# Nanobody design against an archaeal DUF4258 protein

The target is a DUF4258 domain-containing protein from a Candidatus Diapherotrites archaeon.

Target sequence: MYYERIVLTSHARKRLHRIGFANVFELVKHGKIIRRPKKDGKPGTLQVSGSKRTVLMEFVLWKNELIIKTVKTKG

Starting nanobody, numbered sequentially along the chain: QVQLVESGGGVVQTGDSLMLSCTVSGHLPSNYPVGWFRQTPRKQREFVAAIDSKYPVLIYGNSVKGRFTVSRDNAKNMVYLRMNSLKPEDTAVYFCAVNNTGAPDEDEPSAYDYWGQGTQVTVSS

Predicted starting complex, target first:
Amino acid sequence: MYYERIVLTSHARKRLHRIGFANVFELVKHGKIIRRPKKDGKPGTLQVSGSKRTVLMEFVLWKNELIIKTVKTKG
Amino acid sequence: QVQLVESGGGVVQTGDSLMLSCTVSGHLPSNYPVGWFRQTPRKQREFVAAIDSKYPVLIYGNSVKGRFTVSRDNAKNMVYLRMNSLKPEDTAVYFCAVNNTGAPDEDEPSAYDYWGQGTQVTVSS
């Protein structure tokens, strides 16, 4: 998966920070795609498993941007 | 000491585009997030957008996502805010600010140690 920039809302950024993920770039780097986008512009799901909880992120790839739409905890 | 100077403000019409620039100078840490905020007389300072200096991470306020784009030129120590599809509700004084401590709350004004003087953007109907 290729992207040059990560884009998110302040709401999503605050949610990630609250659950202990301050470095979004490193978080995404270690994520696993559990649902692949059908094509650019369509949604996919990225999963990151931590020691205490799992994070699911809905994303879209568009014009070299990884756009984080939602962030949820699982667990 | 860090100094910020905003430029590019002005009076435009609804639907226009405008690009603001922020020149950042002084003694900067290796990672210095730059944020854009805006202020109207009747509201508290509102977060617009932020960009990290070390990682390619862009953060937008909900009211401007899809219309505004933040970018930076590290060689020139400049940060830009491109504002498209402007509305009268975007009328405000726009400030850039630097987080010199590396705090992770890029959308909170209290996370920023140095502020520019602001540039007025006025969007007419």
């Amino acid at each position: 998966m290729y992207y040059e920039r990560i884009v998110l809302t302040s709401h999503a950024r605050k949610r990630l920070h609250r659950i202990g993920f301050a470095n979004v770039f490193e978080l995404v780097k270690h994520g696993k795609i559990i649902r692949r986008p059908k094509k650019d512009g369509k949604p996919g799901t990225l999963q990151v498993s931590g020691s205490k909880r799992t994070v699911l992120m809905e994303f879209v790839l568009w014009k070299n941007e990884l756009i984080i739409k939602t962030v949820k905890t699982k667990g | 000491q860090v100094q910020l100077v905003e430029s590019g403000g002005g009076v435009v019409q609804t639907g226009d585009s405008l690009m603001l620039s922020c020149t950042v100078s002084g003694h900067l840490p290796s990672n210095y997030p730059v944020g854009w905020f805006r202020q109207t007389p009747r509201k508290q300072r509102e977060f617009v957008a932020a960009i990290d200096s070390k990682y390619p991470v862009l953060i937008y306020g909900n009211s401007v996502k899809g219309r505004f784009t933040v970018s930076r030129d590290n060689a020139k120590n400049m940060v830009y805010l491109r504002m498209n599809s402007l509305k009268p509700e975007d009328t405000a004084v726009y400030f850039c600010a630097v987080n010199n401590t590396g705090a992770p709350d890029e959308d909170e004004p209290s996370a920023y140690d140095y502020w520019g003087q602001g540039t007025q953007v006025t969007v007419s109907s």

All structures and effects on binding described here are computed, not measured.

## 1. Leu58→Asp + Glu108→Lys

This mutant is predicted to be very harmful relative to its parent, the starting nanobody, and it has no reliable binding pose. In the parent, Leu58 of CDR2 rests on target Val7 and makes main-chain hydrogen bonds with the target strand at Ile6 and Leu8. Glu108 of CDR3 forms a salt bridge with target Lys14. One swap puts a charge on a nonpolar contact and the other reverses a complementary charge, so either could be responsible.

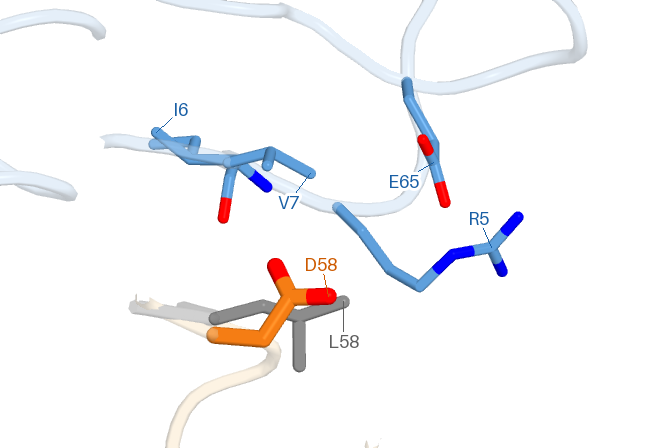
Leu58→Asp laid onto the parent's pose, with the old side chain in gray, the new one in orange and target Arg5, Ile6, Val7 and Glu65 in blue. These views use one predicted model apiece and draw its polar contacts as dashes; some don't hold up in repeat predictions, and the text doesn't count them.

## 2. Val57→Ser

The single swap is predicted to be very harmful, and the complex becomes uncertain. Val57 in CDR2 only grazes target Ile6, Leu8 and Phe25, but all are hydrophobic. A polar serine is probably a poor match for them, and it also favors an extended backbone less than valine does.

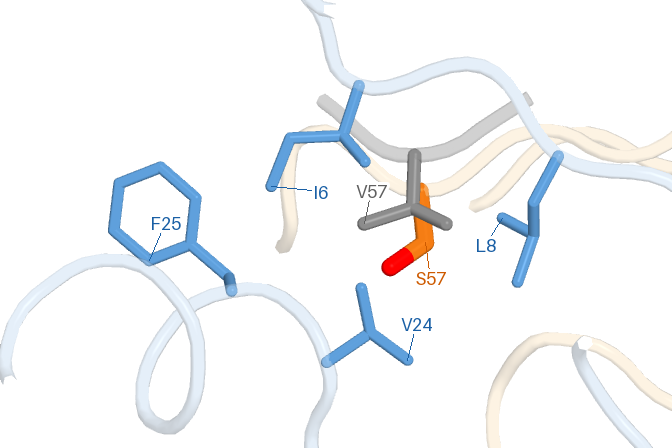
Val57→Ser superimposed on the parent's pose, near target Ile6, Leu8, Val24 and Phe25.

## 3. Pro56→Glu + Asp105→Asn

Together these swaps are predicted to be very harmful. No dependable pose emerges. The parent's Pro56, in CDR2, lies against target Arg5 and Phe25 and bonds through its backbone to Ile6, whereas Asp105 in CDR3 has no lasting contact. Replacing a rigid, nonpolar ring with a flexible acid is the likelier cause, although the swaps are not tested separately.

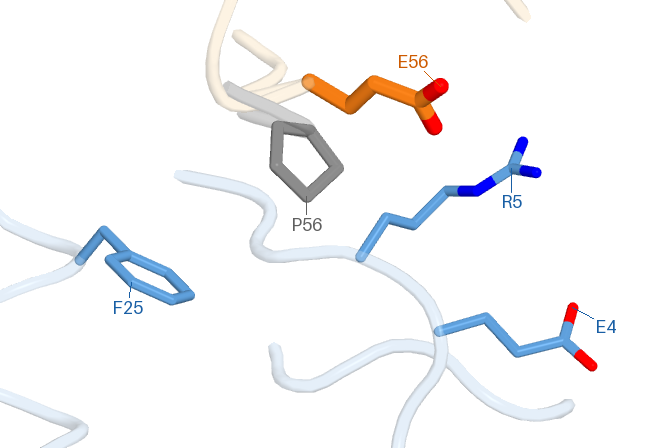
Pro56→Glu beside target Glu4, Arg5 and Phe25.

## 4. Ile59→Phe + Asp107→Tyr

The prediction for this pair is harmful, with no clear placement on the target. Ile59 of CDR2 sits against target Leu8, Ser10 and Arg13, where a phenyl ring may be too bulky. Asp107 of CDR3 touches target Ser10 and pairs with Lys14, a salt bridge that tyrosine cannot make.

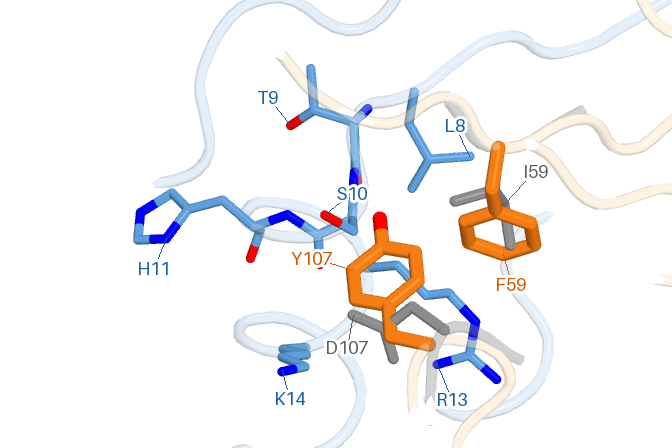
Ile59→Phe + Asp107→Tyr overlaid on the parent's pose, near target Leu8, Ser10, Arg13 and Lys14.

## 5. Pro33→Val

This swap is predicted to be helpful, and the mutant becomes the parent. Neither proline nor valine at this CDR1 position touches the target consistently. The gain appears elsewhere, as binder Glu106 now lies against target Arg13 in addition to forming a salt bridge with it. The contacts do not directly explain the benefit, though removing proline's backbone constraint may let neighboring loops settle differently.

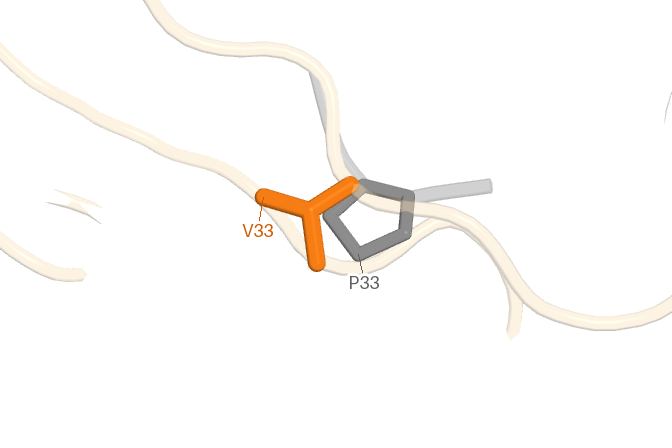
Pro33→Val, with no target residue near enough to be drawn.

## 6. Tyr55→Lys + Leu58→Met

The combination is predicted to be very harmful. In CDR2, the parent's Tyr55 rests on target Phe25, which lysine hardly reaches. Met58 keeps the backbone bonds to target Ile6 and Leu8 and the contact with Arg5, but loses Val7. Both replacements are long and flexible, and the thinner nonpolar packing suggests that intact backbone pairing is not enough.

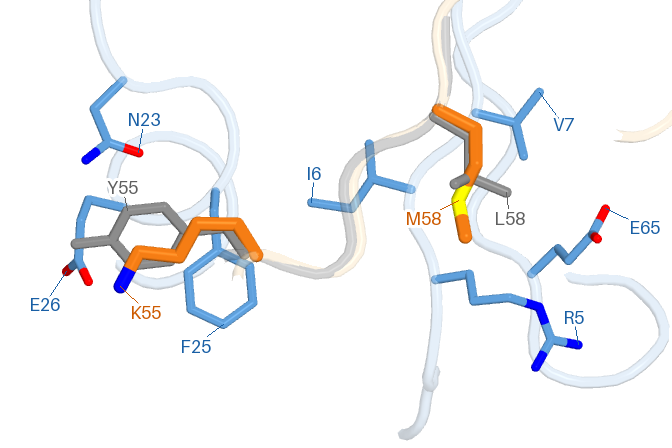
Tyr55→Lys + Leu58→Met near target Arg5, Val7, Phe25 and Glu26.

## 7. Ile59→Ala + Glu106→Asn

These swaps are predicted to be very harmful, leaving the pose unresolved. Both parent residues meet Arg13 on the target's helix: Ile59 by packing, and Glu106 by packing and a salt bridge. Alanine removes most of the side chain that also touches target Leu8 and Ser10, while asparagine is shorter than glutamate and uncharged. The mutant plausibly loses both holds on the arginine.

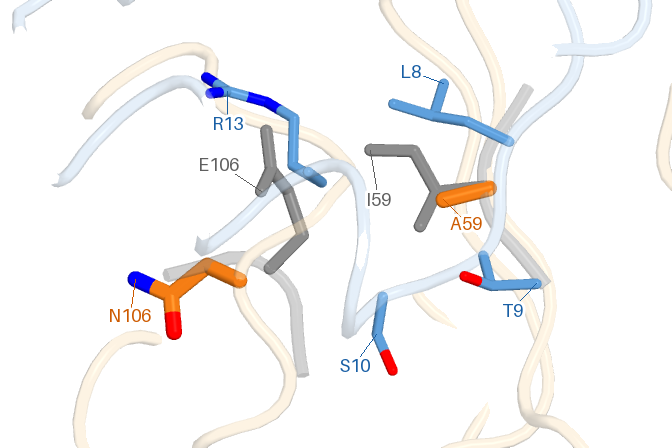
Ile59→Ala + Glu106→Asn set onto the parent's pose, beside target Leu8, Ser10 and Arg13.

## 8. Leu58→Val + Pro104→Glu

This pair is predicted to be helpful, and both swaps are carried forward. Val58 keeps leucine's contacts with target Arg5 and Val7 and its backbone bonds to Ile6 and Leu8; valine's branched shape generally suits strand pairing. In CDR3, Pro104 leaned on target His17. Glu104 instead bonds through its backbone to target Arg13, lies against Arg18 and hydrogen-bonds to that residue's main chain.

Other contacts change too. Binder Val33 and Asp52 reach target Phe21, and Tyr55 reaches Ala22. Binder Phe47 and Ile59 leave target Ser10, and Tyr60 loses its backbone bond to Leu8. The move toward Phe21 may account for the gain, but neither swap can be credited alone.

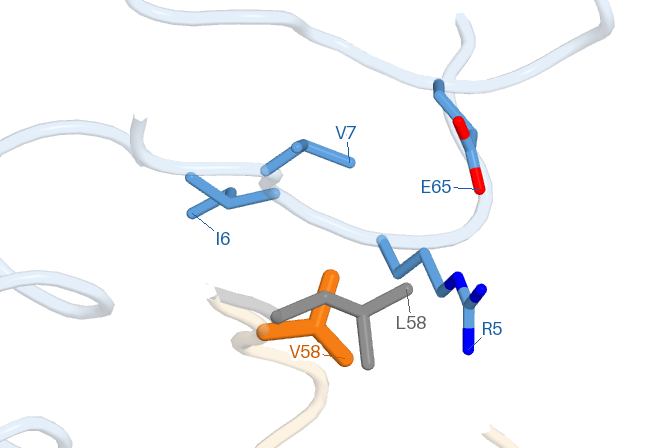
Leu58→Val beside target Arg5, Ile6, Val7 and Glu65.

## 9. Val58→Arg + Glu104→Asp

A very harmful effect is predicted, and the mutant finds no convincing pose. Arginine at 58 would bring a long, positive side chain next to target Arg5, where valine fits compactly. Aspartate at 104 keeps the charge but shortens the reach toward target Arg18. Repulsion and lost reach could both contribute.

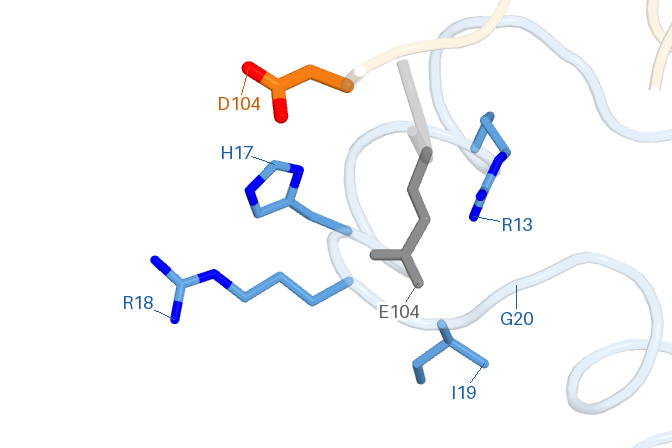
Glu104→Asp laid onto the parent's pose, near target Arg13, His17 and Arg18.

## 10. Val58→Ile + Ile59→Ala

Changing these neighbors is predicted to be very harmful. The model cannot place the mutant with confidence. Isoleucine adds only one carbon to the valine lying on target Arg5 and Val7, while alanine strips down a side chain that now contacts target Leu8, Arg13 and Phe21. A gap at 59 is a reasonable explanation, but crowding at 58 cannot be excluded.

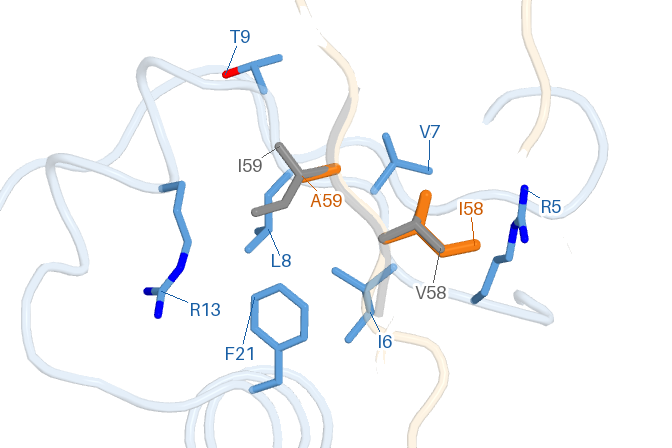
Val58→Ile + Ile59→Ala on the parent's pose, with target Arg5, Val7, Leu8, Arg13 and Phe21.

## 11. Val33→Ser + Glu106→Gln

The mutant is predicted to be very harmful. Both parent residues touch target Phe21, and both replacements lose it. Gln106 also gives up the salt bridge to target Arg13 and only brushes that residue. The nanobody shifts, separating its Asp52 from target Phe21, Tyr55 from Ala22 and Val57 from Leu8. Weakening a hydrophobic contact and a charge pair together appears to loosen the wider interface.

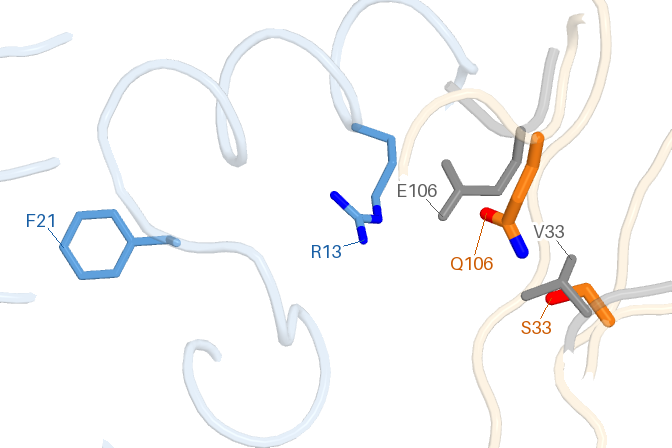
Val33→Ser + Glu106→Gln near target Arg13 and Phe21.

## 12. Tyr55→Ala + Pro56→Phe

These swaps are predicted to be harmless but bring no advantage, so the parent is kept. Ala55 loses tyrosine's contacts with target Ala22 and Phe25. Phe56 drops proline's contact with target Arg5, but retains Phe25 and the backbone bond to Ile6.

Nearby, binder Ala50, Asp52 and Val57 gain target Phe21, Ala22 and Val24, respectively, and binder Lys65 no longer sits near the like-charged target Lys69. In exchange, Val57 leaves target Ile6 and binder Tyr60 loses a hydrogen bond to Arg5. The new ring at 56 may compensate for the one removed from 55.

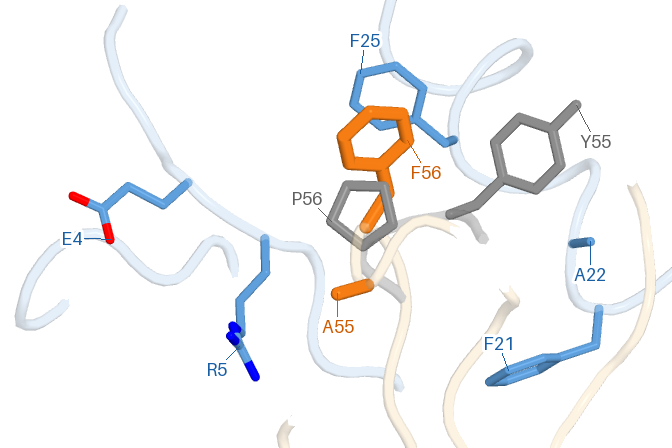
Tyr55→Ala + Pro56→Phe beside target Glu4, Arg5, Ala22 and Phe25.

## 13. Val58→Ala + Asp105→Asn

The pair is predicted to be very harmful, and no trustworthy pose results. Alanine offers less surface to target Arg5 and Val7 and is a poorer strand former than valine. Asp105 only skims target His17, which makes position 58 the more obvious suspect. However, Asn105 also appears in mutant 3, so a cost from losing that charge remains possible.

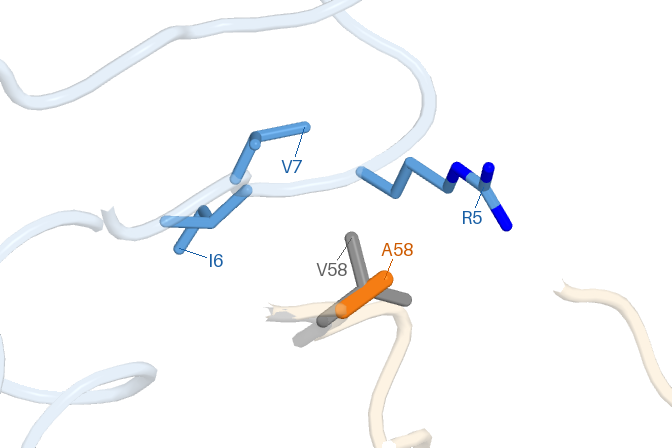
Val58→Ala superimposed on the parent's pose, beside target Arg5, Ile6 and Val7.

## 14. Val58→Ile + Asp105→Pro

This combination is predicted to be very harmful. Ile58 preserves the backbone pairing and the contact with target Arg5 but loses Val7, and Pro105 grazes target Arg13 instead of His17. The pose shifts: binder Val57 gains target Val24, and Glu104 moves to Ala22 and the backbone of Asn23. Binder Val33 and Asp52 come off target Phe21, and Tyr55 comes off Ala22. Either the extra bulk or a stiffened CDR3 could cause this seemingly poor trade.

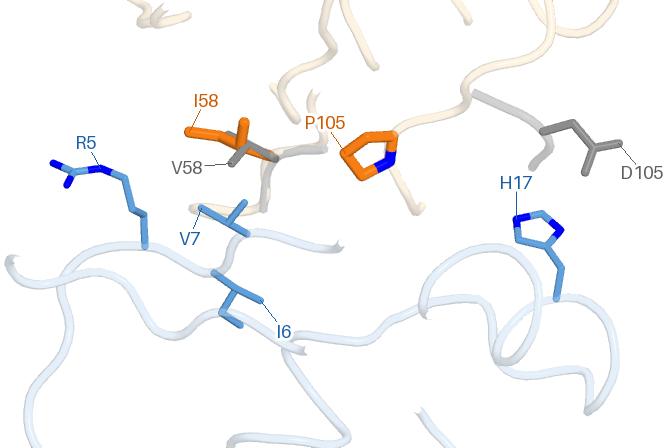
Val58→Ile + Asp105→Pro near target Arg5, Ile6, Val7 and His17.

## 15. Tyr55→Lys

On its own, this swap is predicted to be harmful. Lysine still touches target Ala22 and Phe25 and adds a salt bridge to Glu26, while binder Ile59 gains target Thr9. The contacts alone therefore do not explain the loss. A flexible chain may cover Phe25 less well than a ring, and an exposed salt bridge often repays little of the cost of shedding water.

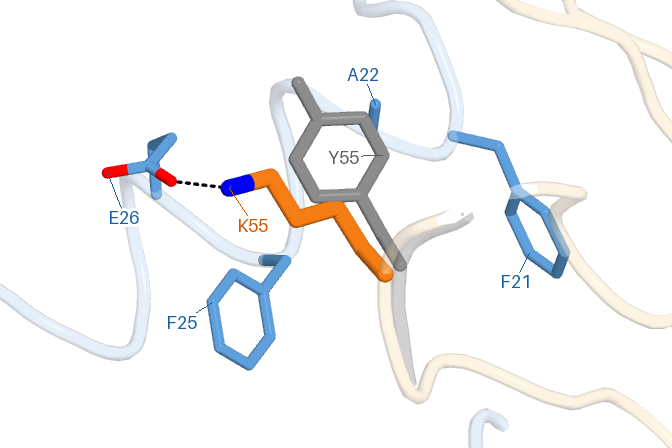
Tyr55→Lys beside target Phe21, Ala22, Phe25 and Glu26.

## 16. Glu104→Asp + Glu106→Gln

Though conservative, these swaps are predicted to be harmful. Asp104 retains its backbone bond to target Arg13 and its contact with Arg18, but loses the hydrogen bond to the Arg18 main chain. Gln106 stays on target Phe21, while its salt bridge to Arg13 becomes a neutral hydrogen bond. The loop keeps its partners but probably holds them less firmly.

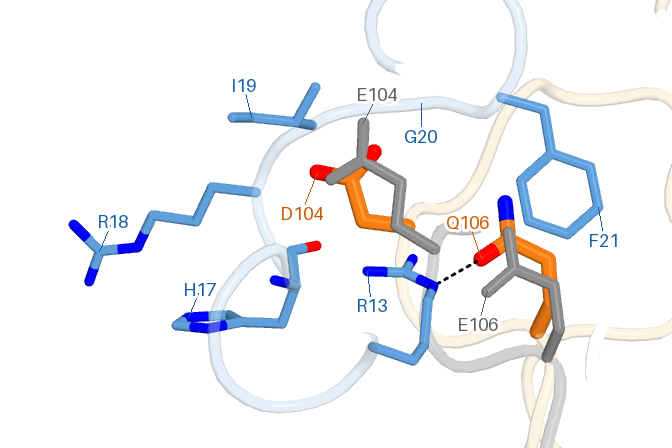
Glu104→Asp + Glu106→Gln near target Arg13, Arg18 and Phe21.

## 17. Ala103→Pro + Glu104→Lys

The predicted effect is neutral, and the parent stays. Lys104 gives up glutamate's hydrogen bonds and its contact with target Arg18, keeping only a faint touch on Arg13. Pro103 settles against target Gly20, whereas alanine had no stable partner. This contact may offset the losses, and the result shows that an acid at 104 is not indispensable in the model.

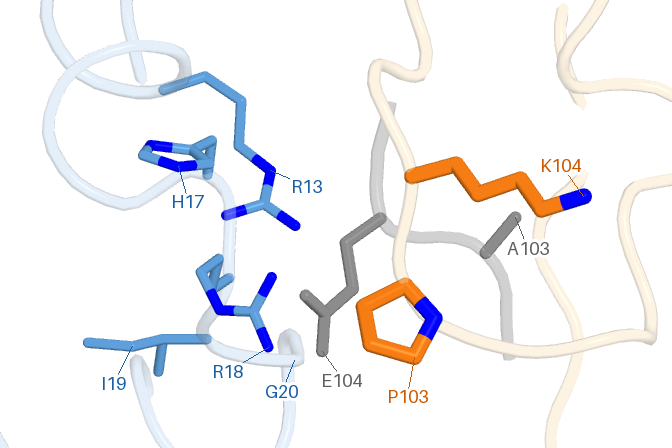
Ala103→Pro + Glu104→Lys beside target Arg13, Arg18 and Gly20.

## 18. Val58→Thr + Asp105→Pro

The two swaps are predicted to be very harmful, with no well-defined complex. Threonine matches valine's shape but brings a hydroxyl to the contact with target Arg5 and Val7. Proline restricts the CDR3 backbone near target His17. Because Pro105 is shared with mutant 14, the damage cannot be assigned to threonine alone.

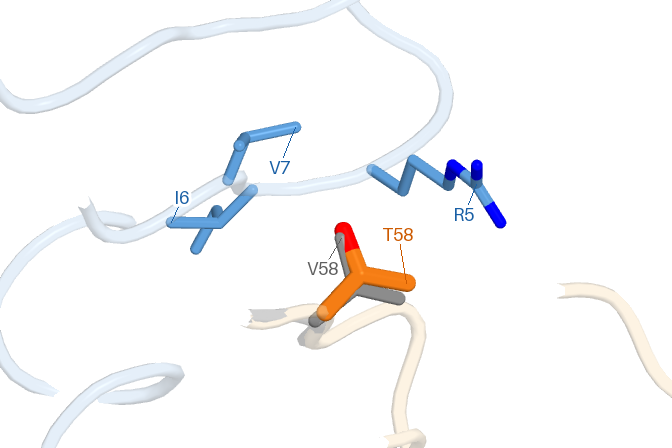
Val58→Thr overlaid on the parent's pose, next to target Arg5, Ile6 and Val7.

## 19. Asp52→Ser + Tyr55→Phe

This CDR2 pair is predicted to be very helpful, and both swaps are kept. Ser52 retains the contact with target Phe21 and adds Ala22. Phe55 leaves Ala22, stays on Phe25 and extends across target Tyr3, Glu4, Arg5 and Ile6. Binder Asn31 now lies on target Ala22 and bonds to its backbone, and Ala50 reaches Phe21.

Binder Pro56 loses target Phe25 and Tyr60 loses Val7, but binder Lys65 is also no longer close to the like-charged target Lys69. Removing a charge and a hydroxyl probably lets CDR2 sit more closely on this largely nonpolar surface, although each swap's share is unknown.

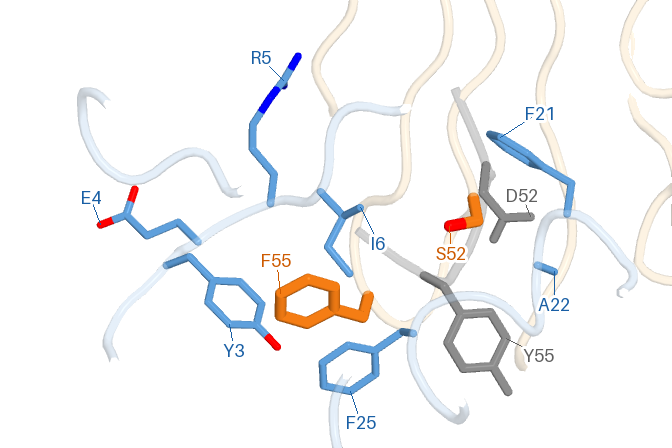
Asp52→Ser + Tyr55→Phe among target Tyr3, Arg5, Ile6, Phe21, Ala22 and Phe25.

## The final design

Mutant 19 is the best overall, with a confidently modelled interface and far better predicted binding than the starting nanobody. It carries Pro33→Val + Asp52→Ser + Tyr55→Phe + Leu58→Val + Pro104→Glu.

Final sequence: QVQLVESGGGVVQTGDSLMLSCTVSGHLPSNYVVGWFRQTPRKQREFVAAISSKFPVVIYGNSVKGRFTVSRDNAKNMVYLRMNSLKPEDTAVYFCAVNNTGAEDEDEPSAYDYWGQGTQVTVSS

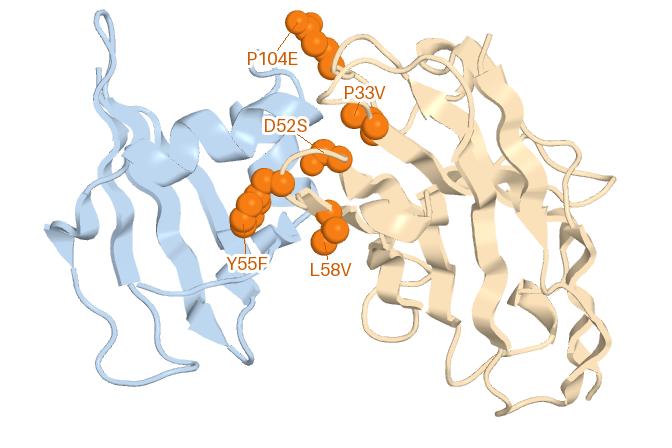
The final complex, with the target in pale blue, the nanobody in pale orange and side chains that differ from the start as orange spheres.

## What the target wants from a binder

The predictions favor a CDR2 that pairs with the target's strand, with the backbone of binder 56 bonding to Ile6 and that of 58 to Ile6 and Leu8. The accompanying side chains are nonpolar: Val57 against target Ile6, Leu8, Phe21 and Val24, Val58 against Arg5 and Val7, and Ile59 against Leu8, Arg13 and Phe21. Framework Tyr60 and Val70 add hydrogen bonds to target Arg5, and Asn62 bonds to Ser10.

They also favor close cover of the target's aromatic residues. Phe21 is surrounded by compact, uncharged side chains at binder 33, 50 and 52, while Phe25 appears to prefer a ring at 55 or 56. In CDR3, the backbone of 102 and 103 bonds to the target's Phe21–Ala22 segment, and Glu106 supplies both a charge for Arg13 and a surface for Phe21. Position 104 seems more adaptable.

The clearest swaps to avoid are serine at 57 and lysine at 55, each predicted to be harmful alone. Paired swaps also argue, less directly, against an acid at 56, anything but valine or leucine at 58, resizing Ile59, and removing the charges at 105 and 106.